# Substitutions in a nanobody designed against a Nocardioidaceae putative restriction endonuclease

The nanobody (VHH) covered a surface made up of helices, strands and adjoining loops on its target, a putative restriction endonuclease domain-containing protein from Nocardioidaceae. All structures and changes in binding were computed, and none was confirmed by measurement.

Target sequence, possibly a single domain: MSLAEFETLPDTLHAEWVNGEVIVSPPGEIPHQATGSRILVLLANTFPDLTVIAEGGIRTGMSRRIPDVLVLRAEEKGQWAEQPPLIVVEVLSPSTRSEDLFRKPEEYRVAGVEQYWIVDRELRSLTVLSNAETGWDVTLELHDSDPVGSVLVEGYGSVRIDLHKIL

Starting nanobody: EVQLQASGGGLVQAGGSLRLSCAASRSDLSFIASGWYRQAPGKQRELVASILGTVNKYYPDSVKGRFAISRDNAENTVYLQMNSLKPEDTAVYYCNTRDGLIRQFWGQGTQVTVSS

A model of the two together, with the target as the first chain:
Amino acid sequence: MSLAEFETLPDTLHAEWVNGEVIVSPPGEIPHQATGSRILVLLANTFPDLTVIAEGGIRTGMSRRIPDVLVLRAEEKGQWAEQPPLIVVEVLSPSTRSEDLFRKPEEYRVAGVEQYWIVDRELRSLTVLSNAETGWDVTLELHDSDPVGSVLVEGYGSVRIDLHKIL
Amino acid sequence: EVQLQASGGGLVQAGGSLRLSCAASRSDLSFIASGWYRQAPGKQRELVASILGTVNKYYPDSVKGRFAISRDNAENTVYLQMNSLKPEDTAVYYCNTRDGLIRQFWGQGTQVTVSS
Repeated sequence: MSLAEFETLPDTLHAEWVNGEVIVSPPGEIPHQATGSRILVLLANTFPDLTVIAEGGIRTGMSRRIPDVLVLRAEEKGQWAEQPPLIVVEVLSPSTRSEDLFRKPEEYRVAGVEQYWIVDRELRSLTVLSNAETGWDVTLELHDSDPVGSVLVEGYGSVRIDLHKIL
Repeated sequence: EVQLQASGGGLVQAGGSLRLSCAASRSDLSFIASGWYRQAPGKQRELVASILGTVNKYYPDSVKGRFAISRDNAENTVYLQMNSLKPEDTAVYYCNTRDGLIRQFWGQGTQVTVSS
């Protein structure tokens, strides 16, 4: 399917376009959605001057992606964010694990995403990749034995994360 | 050019243990993810362990509980501890790393042979 054809699909369809392929996803399992919602609430409460949304679209070169949570710097119009997001959050599921860990990091880096948050419910971890001049750096790792940390969003302040409250 | 050096393979009896290591030739690169793969004769290469950062560690069911991946950031080395080895674990083992630019690097294989 061409990109132009894909962009004519109904707004209510949860679909991604990846290099000419359409990926349609059912809603995630309840625990997966709950983690996404808790992260959304955390980020929206911490950064009231930013746009924090679930299921928002982002353009990533050869892809149109719908991450679990987006944090945007400016007000966007329409279905797809046109400016680089401050944060993209993906909560891993068995069906998306390979995509989230191996393909999306490069797509998001090239798109100028400042932070990529990878949340693994099964392994009970959060990893923050920060987009530096030399590529991604791991700037925060949380897990059960070290579940609390903070990450700086430049220009907006820090967010304190307790892994046990979001999983 | 980054070269990965995998070592630690060998012949071991069933129930035994081996520790594989994979070291990068350059310590000035930051790796964000690593993995261990194996390939038995006539089979496709399969993932047996991966690590994102230093804490997110994934294993397929065939080795979960027996294999442990770890990473030493100071030496830029990735390890695979293999315990309770079985004859079906016999394979050539390969390490893989990804840097911050998502470039992949592969090591040469190391043979692991588990006798019954």

Residues were numbered sequentially along each chain, not by an antibody scheme. Each mutant was made from and compared with the reference, the best design so far, and its substitutions were carried forward only where stated.

## 1. Y58F

Y58, in the binder's CDR2, lay against target R97. With phenylalanine there, predicted affinity fell. F58 still met R97, but target F102 lost contact with binder R98 and met binder S50 instead. The hydroxyl may have helped to position the binder, although its contacts did not show how.

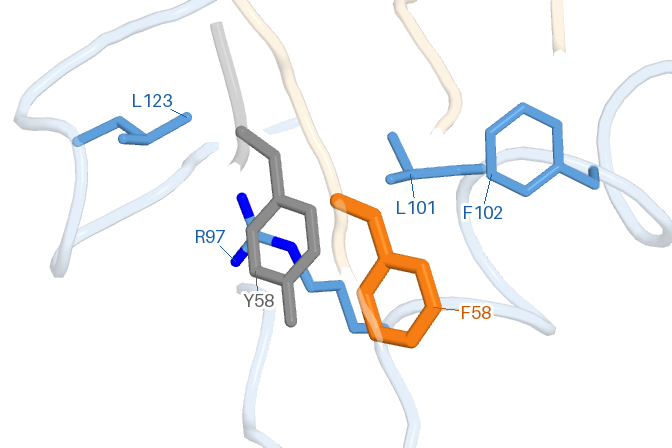
Y58F near target R97, L101, F102 and L123, with the old side chain in gray, the new one in orange and target residues in blue. Dashes in these pictures mark polar contacts in a single prediction; some don't hold up in repeat predictions, and the text doesn't count them.

## 2. S30H and G100N

In CDR1, S30 grazed target D137, while G100 in CDR3 formed a backbone-to-backbone hydrogen bond with target W136. The mutant was expected to be a much weaker binder. H30 found no lasting contact. N100 kept the backbone bond, rested against target G135 and W136, and bonded to the T134 backbone. Neighbouring binder L101 lost target R109, T134 and G135, suggesting that the added side chain displaced it.

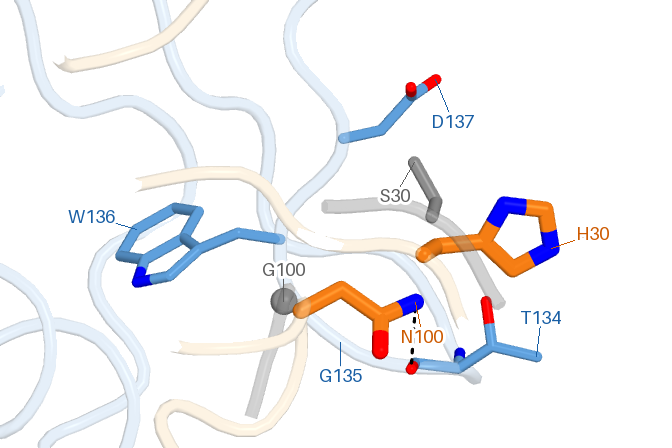
G100N and S30H beside target T134, G135, W136 and D137.

## 3. S30D and G53R

Both original residues made only marginal contact, S30 with target D137 and G53 in CDR2 with target V138 and E141. Predicted affinity fell sharply, and the mutant could not be placed reliably on the target. Repulsion between binder D30 and target D137 was one possible cause, and difficulty fitting arginine into the existing pose was another.

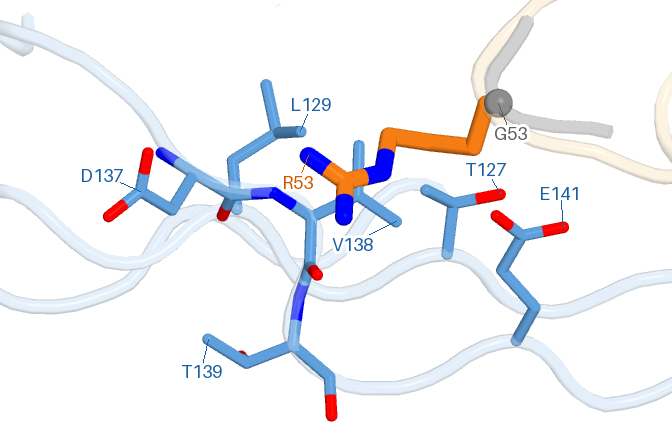
G53R laid onto the earlier design's pose, near target T127, V138 and E141.

## 4. G53D

Only G53, which skimmed target V138 and E141, was changed. A far weaker binder was expected, and no dependable complex emerged. Aspartate may have been repelled by target E141, or the loop may have missed the flexibility of glycine.

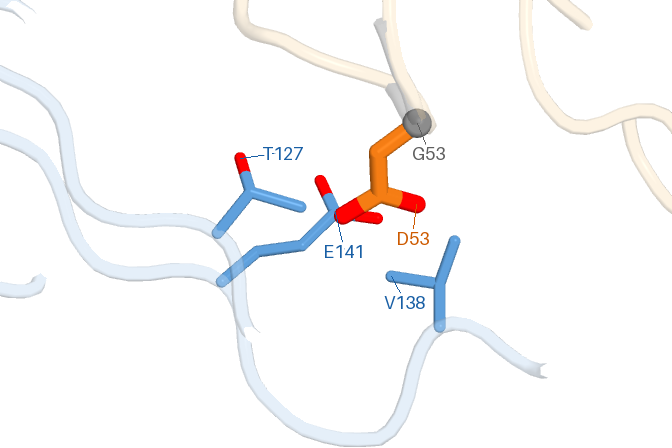
G53D superimposed on the earlier design's pose, with target T127, V138 and E141.

## 5. S30N and R98Y

Binder S30 only brushed target D137, and R98 in CDR3 lay against target F102. Predicted affinity rose, and this mutant became the reference. N30 hydrogen-bonded to target D137 and the W136 backbone, while Y98 kept the F102 contact. The longer amide probably reached partners that serine could not, and an aromatic ring may have suited phenylalanine better than a charged group did. Neither substitution was tested alone.

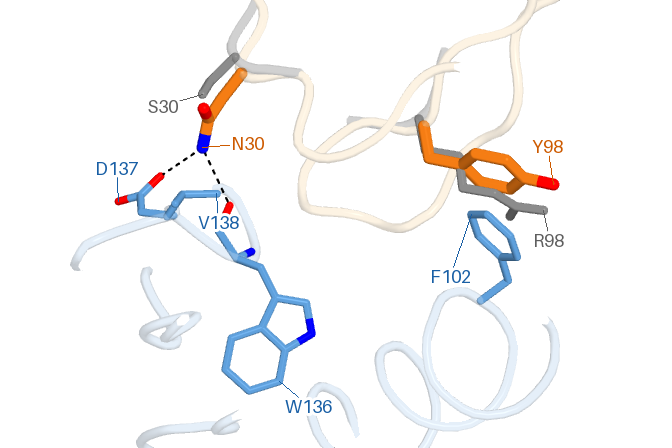
S30N and R98Y with target F102, W136, D137 and V138.

## 6. G53N and V55L

Binder G53 sat at the edge of target V138 and E141. Nearby V55 made a backbone hydrogen bond to E141 and leaned on it and on target H143. The substitutions caused a large fall in predicted affinity. With no reliable pose, the cause remained unclear, though added bulk might have disturbed CDR2 along the target strand.

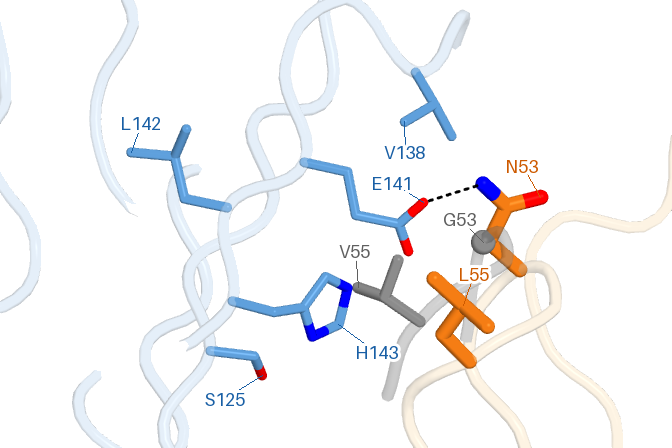
V55L and G53N near target V138, E141 and H143.

## 7. G53R and I102K

G53 lightly touched target V138 and E141, whereas I102 in CDR3 nestled among target F102, P105, E106 and W136. Predicted affinity was essentially unchanged, and the reference was retained. R53 lay against V138 and formed a salt bridge with E141, but K102 only grazed E106.

The binder shifted, gaining contacts with target R97, S98 and H143 while its N30 lost its hydrogen bonds and its I32 left target W136. Gains and losses apparently cancelled, and the shift may have made room for arginine.

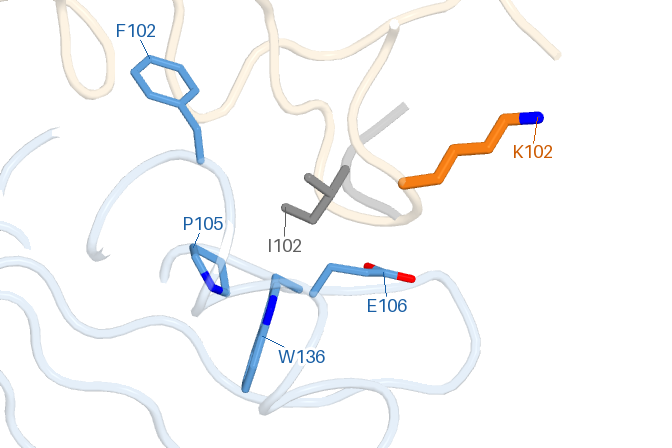
I102K beside target F102, P105, E106 and W136.

## 8. S50I and L101Y

Binder S50 in CDR2 had no stable target contact, and binder L101 in CDR3 rested on target R109, T134 and G135. This mutant was expected to bind much more weakly. I50 found no partner, while Y101 kept the leucine's contacts and bonded to the target E133 backbone. Elsewhere, binder N30 lost its bond to target W136, and binder N56 its bonds to target D120 and S125. Either larger side chain could have unsettled the fit.

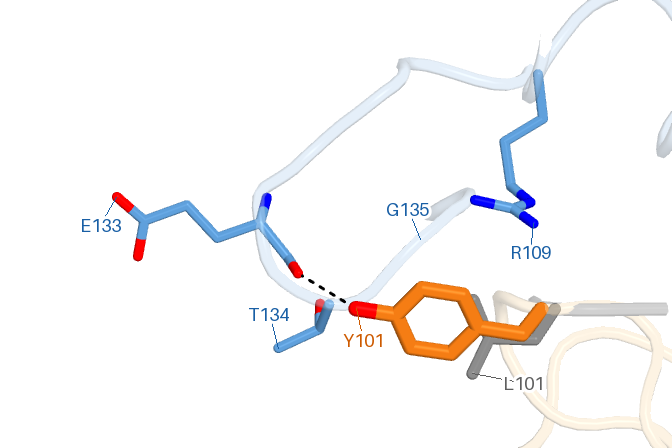
L101Y with target R109, E133, T134 and G135.

## 9. N56H and L101Y

N56 in CDR2 hydrogen-bonded to target R97, D120 and S125, and binder L101 touched target R109, T134 and G135. Predicted affinity fell. H56 contacted target L101 and L123 but kept only the hydrogen bond to D120. Y101 again bonded to the target E133 backbone, now without touching R109, and binder L52 left target I118. The new contacts apparently did not repay these losses.

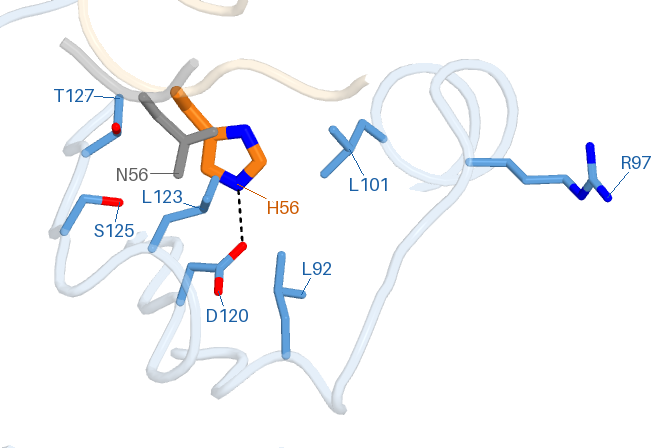
N56H among target R97, L101, D120, L123 and S125.

## 10. N30Y and L52V

Binder N30 bonded to target W136 and D137, while L52 in CDR2 sat against target L101, I118 and T127. A steep fall in predicted affinity followed. Y30 bonded to D137 and the target V138 backbone, but V52 reached only L101. Binder V55 and N56 also lost hydrogen bonds to target E141, D120 and S125. The shorter valine plausibly left a largely nonpolar patch underfilled, although N30Y may have contributed.

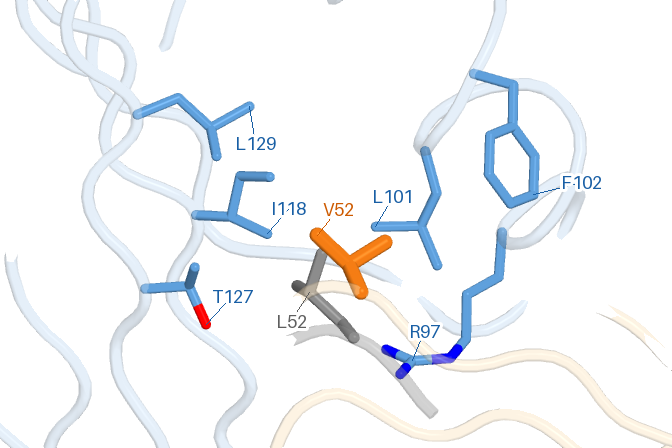
L52V facing target L101, I118 and T127.

## 11. Y58S

The ring of binder Y58 lay against target R97. The serine mutant was expected to be a weaker binder. S58 scarcely reached target R97 and L123. Since phenylalanine had also fared worse, both the ring and the hydroxyl of tyrosine seemed useful.

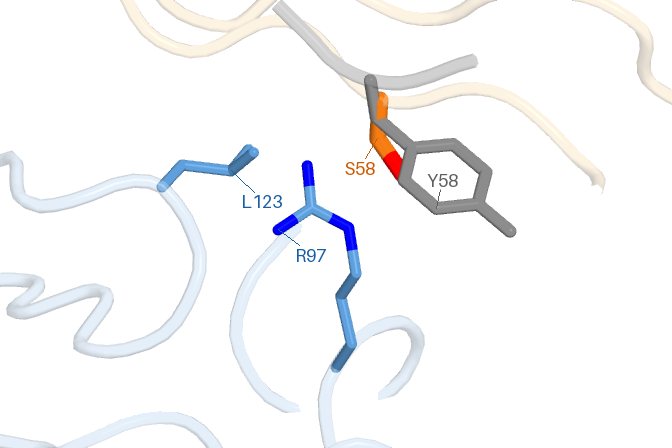
Y58S next to target R97 and L123.

## 12. N56R and I102Y

Binder N56 bonded to target R97, D120 and S125, and binder I102 contacted target F102, P105, E106 and W136. The mutant was expected to be a stronger binder, and both substitutions entered the reference.

R56 formed a salt bridge with D120 and lay along target L101 and L123, though close to the positive charge of R97. Y102 kept F102, P105 and E106 and bonded to the target L101 backbone. Binder I32 gained target L129, while binder L101 lost target T134 and G135. The salt bridge and new hydrogen bond probably outweighed the costs, but their shares could not be separated.

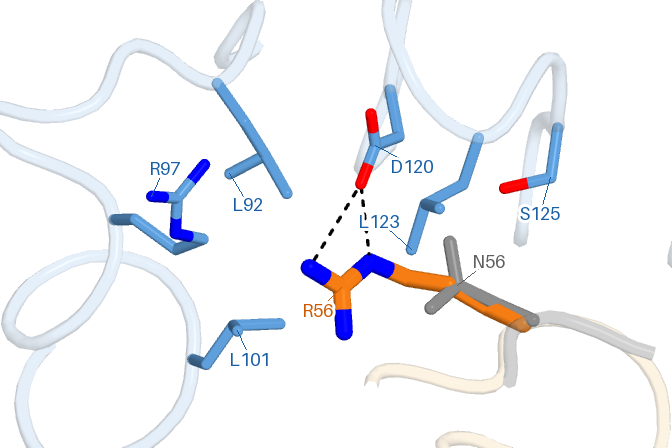
N56R among target R97, L101, D120 and L123.

## 13. Y58G and Y102L

By now binder Y58 only brushed target L123. Binder Y102 bonded to the target L101 backbone and rested on target F102, P105 and E106. Predicted affinity fell markedly. G58 made no lasting contact, and L102 kept only P105 and E106. Binder L101 regained target T134 and G135, but binder N30, I32 and L52 each lost a partner. Leucine's inability to supply the hydrogen bond, a more flexible CDR2, or both may have been responsible.

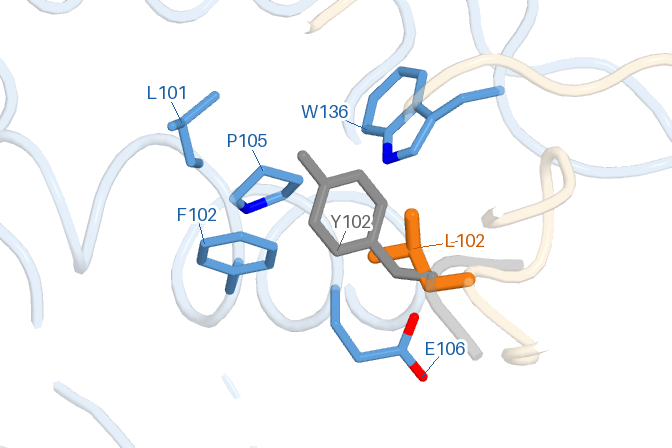
Y102L with target L101, F102, P105 and E106.

## 14. R56I

Binder R56 paired with target D120 and touched target L101 and L123, near R97. Isoleucine alone was expected to give a far weaker binder. I56 contacted target L101 and I118, and binder S50, L52 and Y58 gained contacts, but the salt bridge was gone. Nonpolar packing seemed a poor replacement for a polar partner to D120.

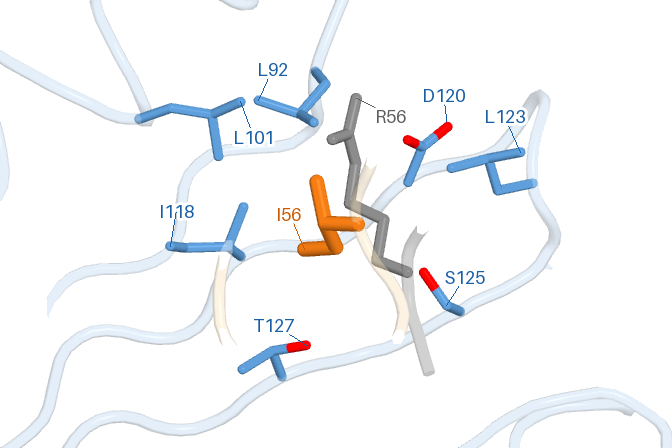
R56I near target L101, I118, D120 and L123.

## 15. A33I

A33 in CDR1 had no persistent contact with the target. Predicted affinity rose with isoleucine, which was carried into the reference. I33 reached target L101 and F102, while binder R56 gained target S125 and binder L101 regained target T134. The larger side chain probably covered hydrophobic helix surface that alanine was too short to reach.

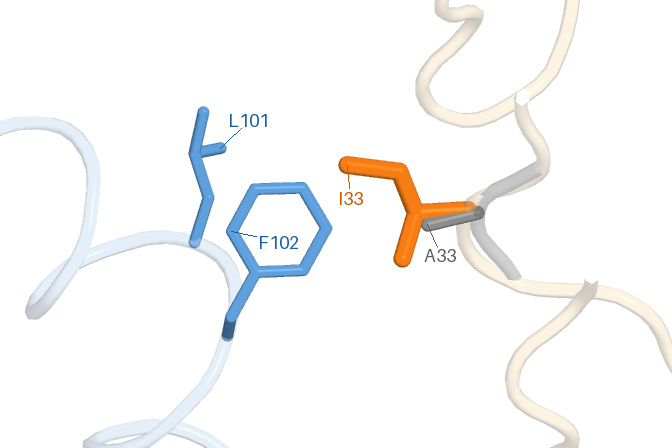
A33I beside target L101 and F102.

## 16. L52Q and G100L

Binder L52 rested on target I118 and T127, and binder G100 shared a backbone hydrogen bond with target W136. Much weaker binding was predicted, and the pose was uncertain. A polar amide may have suited I118 poorly, or leucine may have crowded CDR3.

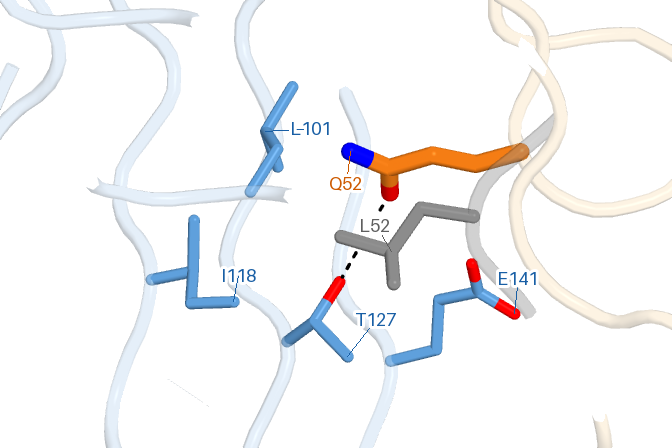
L52Q with target L101, I118, T127 and E141.

## 17. L52S and G100P

Binder L52, against target I118 and T127, was again changed together with G100, the partner of target W136. Predicted affinity fell steeply, leaving no trustworthy contacts to inspect. Serine was probably too small and polar to replace leucine. Proline, which lacks a backbone NH and restricts loop shape, could have broken the pairing with W136.

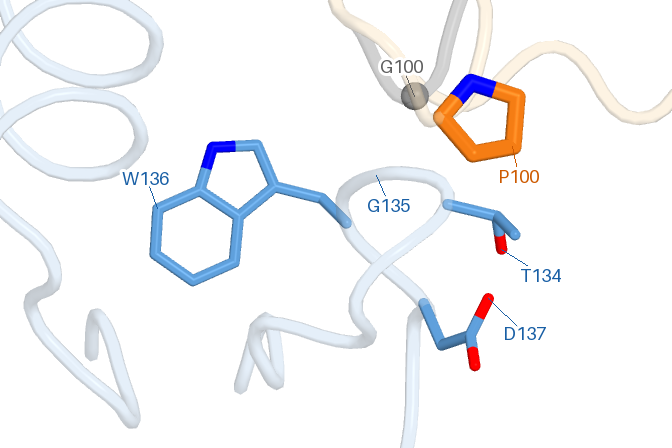
G100P alongside target T134, G135, W136 and D137.

## 18. L52A and V55M

Binder L52 touched target I118 and T127, while binder V55 bonded through its backbone to target E141 and lay against E141 and H143. The mutant was expected to be a much weaker binder and had no well-defined pose. Alanine may have left a gap over I118, although an effect of the longer methionine could not be excluded.

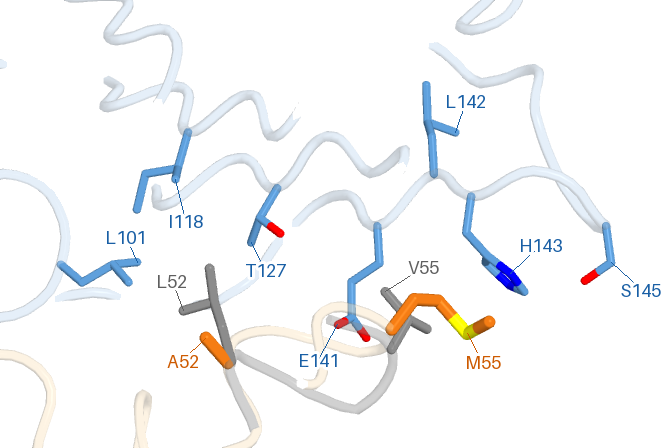
L52A and V55M laid onto the earlier design's pose, near target I118, T127, E141 and H143.

## The final design and what the predictions favored

The best design carried S30N, A33I, N56R, R98Y and I102Y. Its interface was modelled with confidence, and it was expected to be a far stronger binder than the starting nanobody.

Final sequence: EVQLQASGGGLVQAGGSLRLSCAASRSDLNFIISGWYRQAPGKQRELVASILGTVRKYYPDSVKGRFAISRDNAENTVYLQMNSLKPEDTAVYYCNTYDGLYRQFWGQGTQVTVSS

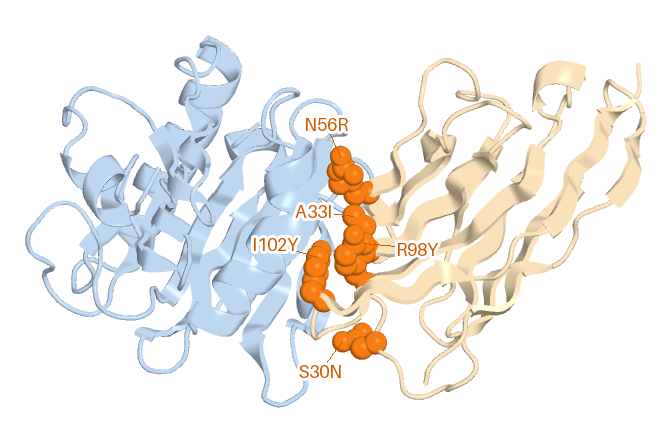
The final complex, with the target in pale blue, the binder in pale orange and side chains that differ from the start as orange spheres.

On the target's helical surface, the predictions favored substantial hydrophobic or aromatic side chains. Binder I33, Y98 and Y102 gathered around target F102, and Y102 also bonded to the target backbone. Only A33I was shown to help on its own.

Along the strands, they favored polar partners around a hydrophobic anchor. Binder N30 and the G100 backbone engaged target W136, with N30 also bonding to D137, and binder T54 and V55 bonded to target E141. Binder R56 supplied a positive charge for target D120, and L52 covered target I118 and T127. Tyrosine remained the preferred residue at binder position 58, as did leucine at 101.

The predictions argued against a nonpolar residue at binder position 56 and against trimming Y58. They also disfavored smaller or polar residues at 52 and any replacement of G100, though these were tested only alongside other substitutions. Glycine was the safest choice at 53, where arginine was tolerated only in a shifted pose. Overall, they favored new contacts that left the binder's hydrogen bonds to target W136 and E141, and its polar pairing with D120, in place.